# An antibody Fv against an XRE-family regulator, substitution by substitution

An arginine on one of the target's helices lay where both antibody chains could reach it, with VH offering a hydrogen bond and VL packing against it. The target was an XRE-family DNA-binding transcriptional regulator from the Chryseobacterium group.

Target sequence: MQLRIKEVAKRKGYTMVRLSEILKLDATTMSRYNSGTVEPPLSRLEQIAKELDCEIVELLPVGEKFGHWEINGEWLGIRKK

Starting Fv: VH: QVQLQESGPGLVKPSETLSLTCTVSGFTVSRYSHYWVRQAPGKGLEWLGVISKLEHTMYNTPFTSRLTISVDTSKNQFSLKLSSVTAADTAVYYCARATQNAIDHWGQGTLVTVSS VL: EIVLTQSPDFQSVTPKEKVTITCRASQSVDFALHWYQQKPDQSPKLLIKHVDTLESGIPSRFSGSGSGTDFTLTINSLEAEDAATYYCQQHDRLPITFGQGTKLEIK

The predicted pose of the binder on its target:
């Protein structure tokens, strides 16, 4: 399951390198979380969301029936398509 | 109104510890990452370190053994301690707030002179 | 560590002229570059974040451009109050670093 860490990080002004450094995570591990190669613990997702000032659900894919709704870089929620 | 204000002694003796506090108002200190930046007289800006929203600290390489940055959420403050100071540590010290990794608010700065 | 090299170190300029300041990074910093203005005896002030996004309250005569390793701050019609030292800063990776500064003076 691919996550949305890289996309949200960029919107919040973080490179993946910088995000990994401030969270004291290896950049390879962070990349594997984002691609879904390694599943992060929920506590790690909570730390990522707190650092990015976002909700955990923003980091998750929402399937085919729903989509993340954003206007001008502001996340507004999850809506049915 | 967002404000940051540095406080602490303006004169510190060599080999002692420089201690500064940043008092913030208009926002909650734990909601943002915070930097310390200094500027030697007539020189450029030098980043010292950061404390993140998760209270993780990262320090610039020359300072890793001497620098401690901490936060006190009950007082809405964060602090800097720099041990074993020398004349090379004479500078204006700024506390700063970062939003999306940009320093959007700076304190007014405080000059710290290291002298016998 | 990423070294940021600004050019020029100093420039004396006439009001209403266009001013260009460059910042070159020793390796790519992607979009992670900001510009600050510091007037004499004052704290720095954020001008432009993430290469080209103007901070709220900053006059539209300021603009930024570039990517990767080469970045430019432009003042399209210089005003007298723009006399200051300008710094670029990268945040792609630790340690956070600043350029050496570019001092602008009014002729």
């Amino acid at each position: 399951m691919q996550l949305r860490i890289k996309e949200v990080a960029k919107r919040k002004g973080y490179t993946m390198v910088r995000l990994s450094e401030i969270l004291k995570l290896d950049a390879t591990t962070m990349s594997r979380y984002n691609s879904g190669t390694v599943e992060p613990p929920l506590s790690r997702l909570e730390q990522i969301a707190k650092e990015l000032d976002c909700e955990i659900v923003e980091l998750l894919p929402v399937g085919e029936k729903f989509g993340h709704w954003e206007i001008n870089g502001e996340w507004l929620g999850i809506r049915k398509k | 109104q967002v404000q940051l204000q540095e406080s602490g002694p303006g004169l510190v003796k060599p080999s002692e510890t420089l201690s500064l506090t940043c008092t913030v108002s208009g926002f909650t200190v734990s909601r943002y990452s915070h930097y310390w930046v200094r500027q030697a007289p007539g020189k450029g800006l030098e980043w010292l370190g950061v404390i993140s929203k998760l209270e993780h600290t990262m320090y610039n390489t020359p300072f890793t053994s001497r620098l401690t940055i901490s936060v006190d959420t009950s007082k809405n403050q964060f602090s800097l301690k720099l041990s074993s100071v020398t004349a090379a540590d004479t500078a204006v010290y700024y506390c700063a707030r970062a939003t999306q990794n940009a320093i959007d608010h700076w304190g007014q700065g405080t000059l710290v002179t290291v002298s016998s | 560590e990423i070294v940021l090299t600004q050019s020029p170190d100093f420039q004396s300029v006439t009001p209403k002229e266009k001013v260009t300041i460059t910042c070159r990074a020793s390796q790519s910093v992607d979009f992670a570059l900001h510009w600050y203005q510091q007037k004499p005896d004052q704290s720095p002030k954020l001008l432009i974040k993430h290469v080209d996004t103007l901070e709220s309250g900053i006059p539209s005569r300021f603009s930024g451009s570039g990517s990767g390793t080469d970045f430019t701050l432009t003042i399209n019609s210089l005003e007298a109050e723009d006399a200051a030292t300008y710094y670029c800063q990268q945040h792609d990776r630790l340690p956070i670093t600043f350029g050496q500064g570019t001092k602008l003076e009014i002729k």

That arginine was Arg18. Numbering runs sequentially along each chain; binder residues are marked VH or VL, and unmarked ones belong to the target. Every structure and binding effect here was computed, not measured.

## Step 1: VH Lys53

With tyrosine in place of VH Lys53, predicted binding deteriorated. This CDR-H2 lysine had lain against target Glu51 and hydrogen-bonded to its backbone, whereas the variant could not be placed reliably. A flexible cation probably suited this acidic spot better than a ring.

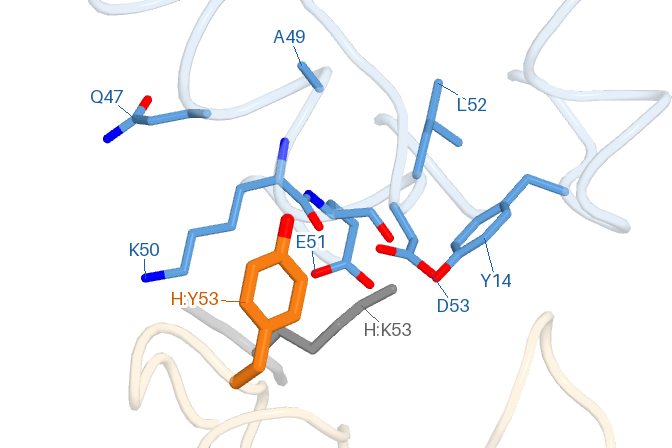
Tyrosine (orange) in place of VH Lys53 (gray), overlaid on the earlier pose, with target residues including Lys50, Glu51 and Asp53 in blue. The close-ups each come from a single predicted structure, whose polar contacts are dashed; a bond that most other predictions lack is treated as absent in the text.

## Step 2: VH Ser52

The variant with arginine in place of VH Ser52 was predicted to bind more weakly than the working design. The CDR-H2 serine had only grazed target Ile22 and Glu51. No dependable pose emerged with arginine, perhaps for lack of room.

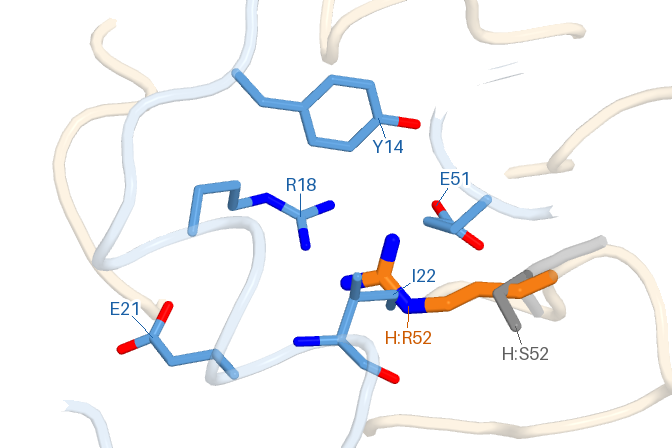
Arginine in place of VH Ser52, overlaid on the earlier pose near target Arg18, Ile22 and Glu51.

## Step 3: VH Tyr35

Arginine in place of VH Tyr35 made the Fv a looser predicted partner. The CDR-H1 tyrosine had hydrogen-bonded to target Arg18. The variant's placement was uncertain, but setting one positive charge against another was a plausible cost.

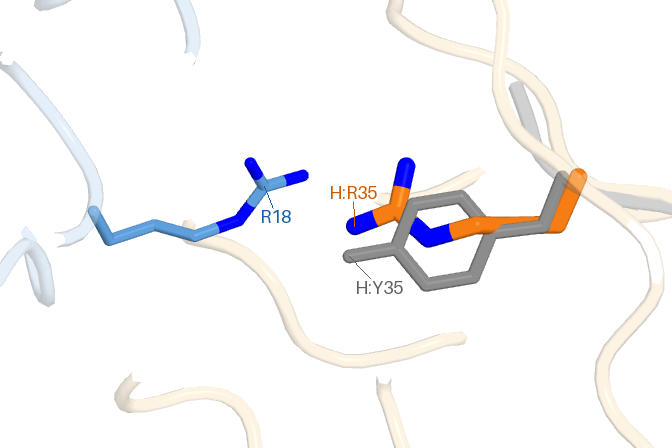
Arginine in place of VH Tyr35, with target Arg18.

## Step 4: VL His91

The model suggested that proline in place of VL His91 hindered recognition. The histidine had merely brushed target Gly13, Thr15 and Arg18, yet the variant had no convincing pose. Proline may have distorted the CDR-L3 backbone, which hydrogen-bonded to the target at the next residue.

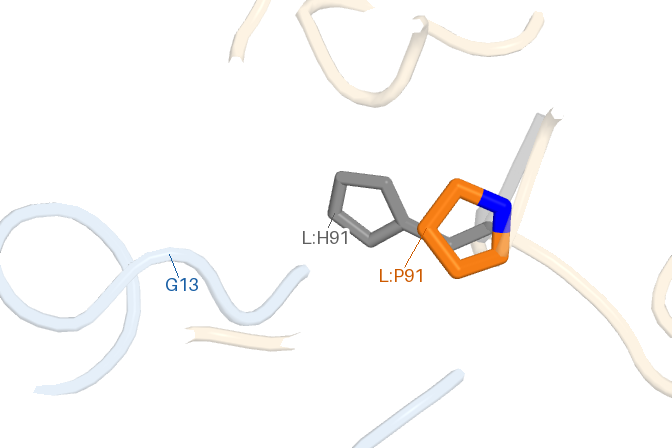
Proline in place of VL His91, with target Gly13.

## Step 5: VL Asp92

With tyrosine in place of VL Asp92, predicted recognition was far better, and this became the working design. The aspartate had packed against and hydrogen-bonded to target Thr15. Tyrosine kept the packing and the backbone bond to Thr15 and reached Val17 as well, giving up the other Thr15 bond and a backbone bond to Arg18.

Next door in CDR-L3, VL Arg93 gained packing against Val17 and a salt bridge to Glu21. Covering the valine's nonpolar surface, together with that new ion pair, apparently outweighed the lost bonds.

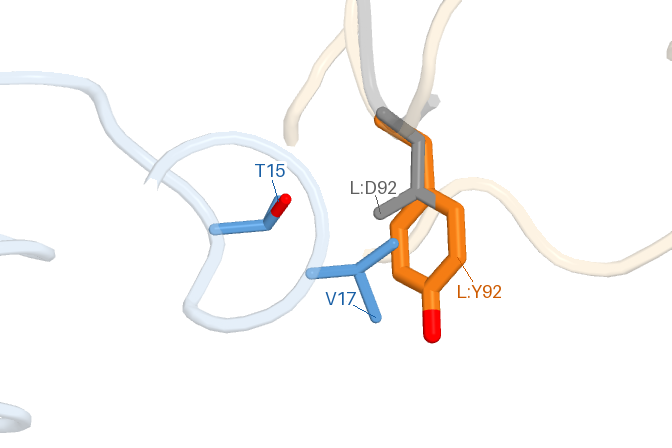
Tyrosine in place of VL Asp92, with target Thr15 and Val17.

## Step 6: VL His91

With serine in place of VL His91, the modelled Fv engaged the target about as well as the working design did. Serine stayed in glancing contact with Thr15 and Arg18, and VH Asn101 gained packing against Arg18. The ring seemed dispensable, but the substitution was not carried forward.

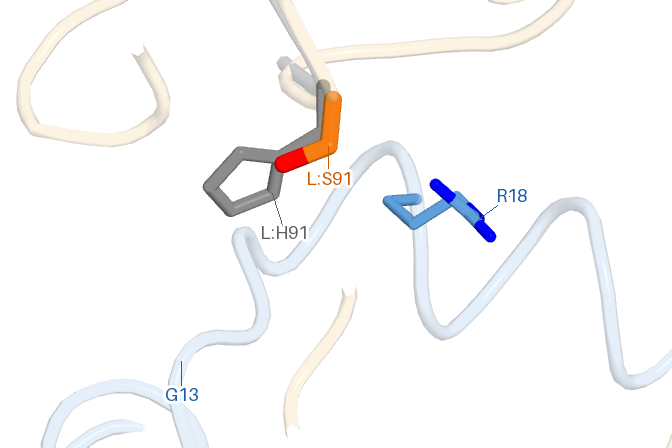
Serine in place of VL His91, with target Gly13 and Arg18.

## Step 7: VL Phe31

After alanine was put in place of VL Phe31, computed binding deteriorated sharply. In the working design this CDR-L1 ring rested on target Lys10, while alanine held no lasting contact. New packing by VH Lys53 and VH Asn101 did not compensate, suggesting that the ring's reach and broad surface mattered.

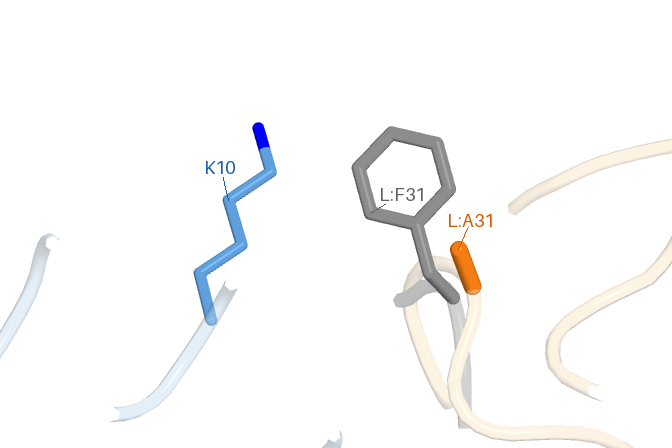
Alanine in place of VL Phe31, with target Lys10.

## Step 8: VL Arg93

The variant with valine in place of VL Arg93 was expected to bind far more weakly than the working design. Arginine had supplied both an aliphatic stem against target Val17 and a charge for Glu21. A short, neutral valine could not form that salt bridge, which may be why no trustworthy pose was found.

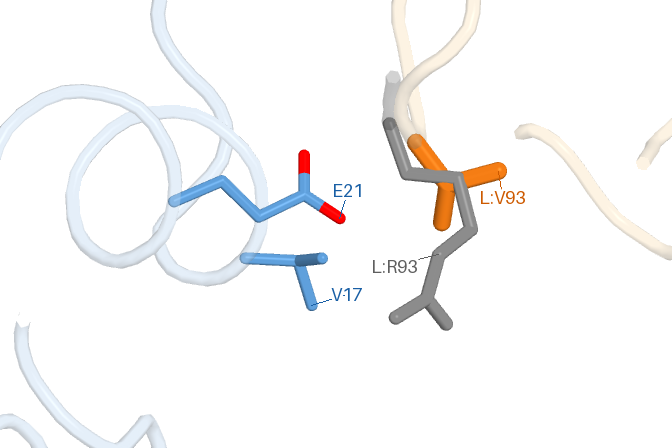
Valine in place of VL Arg93, overlaid on the earlier pose with target Val17 and Glu21.

## Step 9: VL Ile96

Valine in place of VL Ile96 made the Fv a tighter predicted partner, and it was kept. Either side chain at this CDR-L3 position only skimmed target Arg18, so direct contacts did not explain the gain. Elsewhere, VH Lys53 settled against Lys50 and VH Asn101 against Arg18. Removing one carbon may have eased the fit, although both contacts had also appeared in step 7.

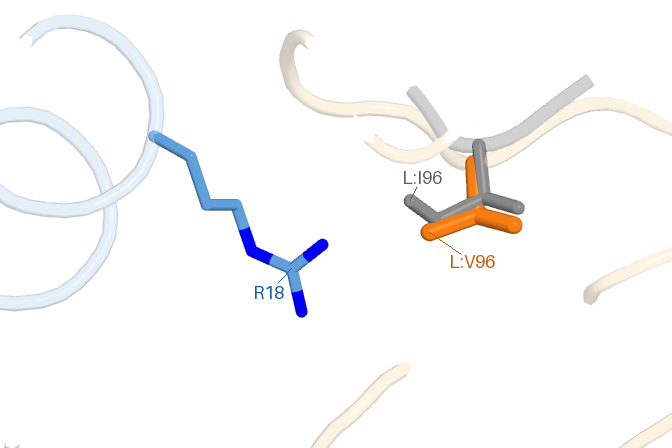
Valine in place of VL Ile96, with target Arg18.

## Step 10: VH Lys53 and VL Leu94

With tyrosines in place of both VH Lys53 and VL Leu94, modelled engagement was far worse than for the working design. VL Tyr94 kept the leucine's contacts with target Arg18, Glu21 and Ile22. VH Tyr53 hydrogen-bonded to the backbones of Lys50, Glu51 and Asp53 but lost the bond to Tyr14.

CDR-H3 and VL His91 gained contacts, while CDR-H2 loosened: VH Ser52 lost its packing on Ile22, VH His56 its bond to that residue's backbone, and VH Leu54 its contact with Gln47. Step 1 cast suspicion on VH Tyr53, but the two substitutions' shares could not be separated.

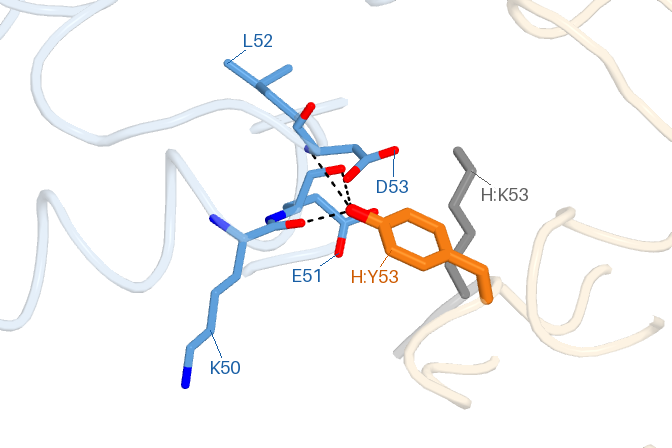
Tyrosine in place of VH Lys53, with the old binder overlaid on the new pose beside target Lys50, Glu51 and Asp53.

## Step 11: VH Ser33 and VL His91

With aspartate in place of VH Ser33 and serine in place of VL His91, predicted recognition was better, and both entered the working design. The CDR-H1 aspartate sat close to target Glu51, ordinarily an unfavorable pairing of like charges, and VL Ser91 made only marginal contact. However, VH Lys53 gained a salt bridge to Glu51, and VH Val50 packed against Ile22. The benefit therefore looked indirect and could be assigned only to the pair.

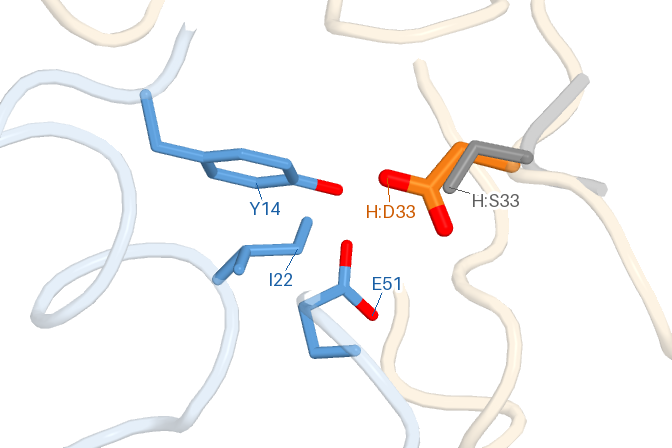
Aspartate in place of VH Ser33, with target Tyr14, Ile22 and Glu51.

## Step 12: VL Ser91

With arginine in place of VL Ser91, predicted binding deteriorated greatly. Serine had lain just within reach of target Thr15 and Arg18, and the variant had no reliable placement. A long cation there probably crowded or repelled Arg18.

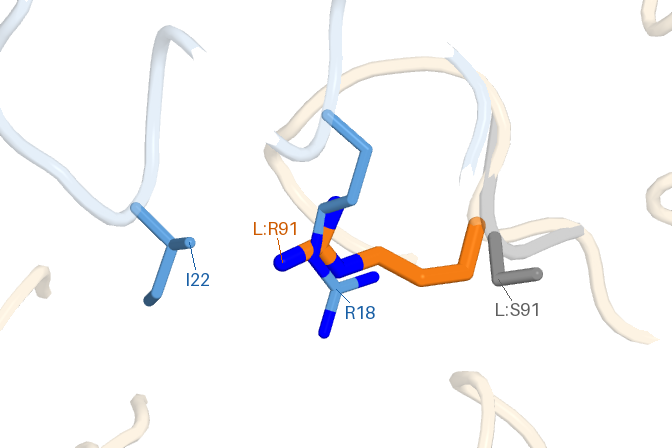
Arginine in place of VL Ser91, overlaid on the earlier pose with target Arg18 and Ile22.

## Step 13: VH Leu54

The variant with tyrosine in place of VH Leu54 was computed to bind far more weakly than the working design. Both side chains lay against target Gln47 and Lys50. Neighboring VH Lys53 lost its packing on Lys50, while VL Ser91 gained a backbone hydrogen bond to Arg18. The larger ring may have disturbed CDR-H2, but these small changes hardly accounted for so large a loss.

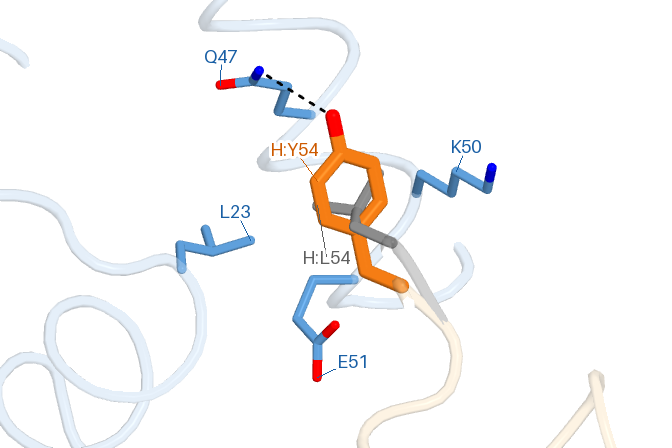
Tyrosine in place of VH Leu54, with target Leu23, Gln47, Lys50 and Glu51.

## Step 14: VH Arg31 and VL His50

The model suggested that lysine in place of VH Arg31, together with tyrosine in place of VL His50, hindered recognition. In CDR-L2, tyrosine lay on target Gly13 as histidine had. In CDR-H1, lysine kept the charge but lost the salt bridge to Asp53. That loss was the likelier cause, although neither substitution was tested alone.

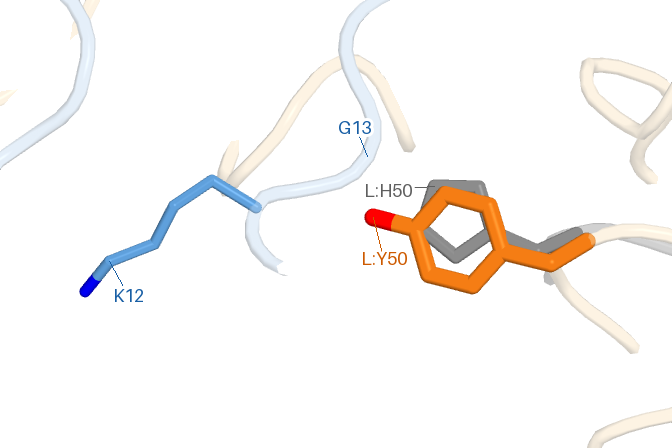
Tyrosine in place of VL His50, with target Lys12 and Gly13.

## Step 15: VL Ser91

With histidine back in place of VL Ser91, predicted recognition was poorer, so serine stayed. Histidine added only a faint touch on target Gly13, which did not explain the difference. Still, the reversal showed that serine, neutral in step 6, contributed once VH Asp33 and VL Val96 were present.

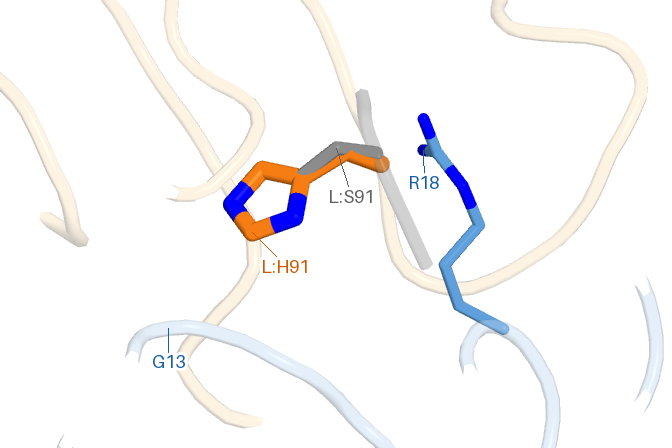
Histidine in place of VL Ser91, with target Gly13, Thr15 and Arg18.

## What the target wanted

The best design came from step 11 and ranked far above the start in predicted binding. It carried VH Asp33, VL Ser91, VL Tyr92 and VL Val96, and its interface was modelled with confidence.

Final Fv: VH: QVQLQESGPGLVKPSETLSLTCTVSGFTVSRYDHYWVRQAPGKGLEWLGVISKLEHTMYNTPFTSRLTISVDTSKNQFSLKLSSVTAADTAVYYCARATQNAIDHWGQGTLVTVSS VL: EIVLTQSPDFQSVTPKEKVTITCRASQSVDFALHWYQQKPDQSPKLLIKHVDTLESGIPSRFSGSGSGTDFTLTINSLEAEDAATYYCQQSYRLPVTFGQGTKLEIK

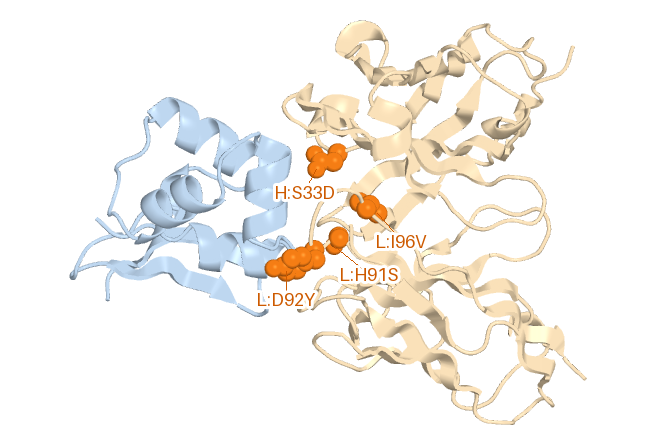
The final complex, with the target pale blue, the binder pale orange and the side chains that differ from the start as orange spheres.

On VL, the predictions favored aromatic rings along the target's Lys10 to Val17 stretch, supplied by VL Phe31 and VL Tyr92, and a long cation, VL Arg93, spanning Val17 and Glu21. Around Arg18, the favored design had neutral hydrogen-bonding partners, VH Tyr35 and VH Asn101, packing from VL Leu94, and small side chains at VL 91 and VL 96. At the acidic patch, the predictions favored VH Lys53 for Glu51 and probably VH Arg31 for Asp53, with aliphatic VH Leu54 against Gln47 and Lys50.

They argued against arginine at VH 35, VH 52 or VL 91, proline at VL 91, tyrosine at VH 53 or VH 54, and shortening VL Phe31 or VL Arg93.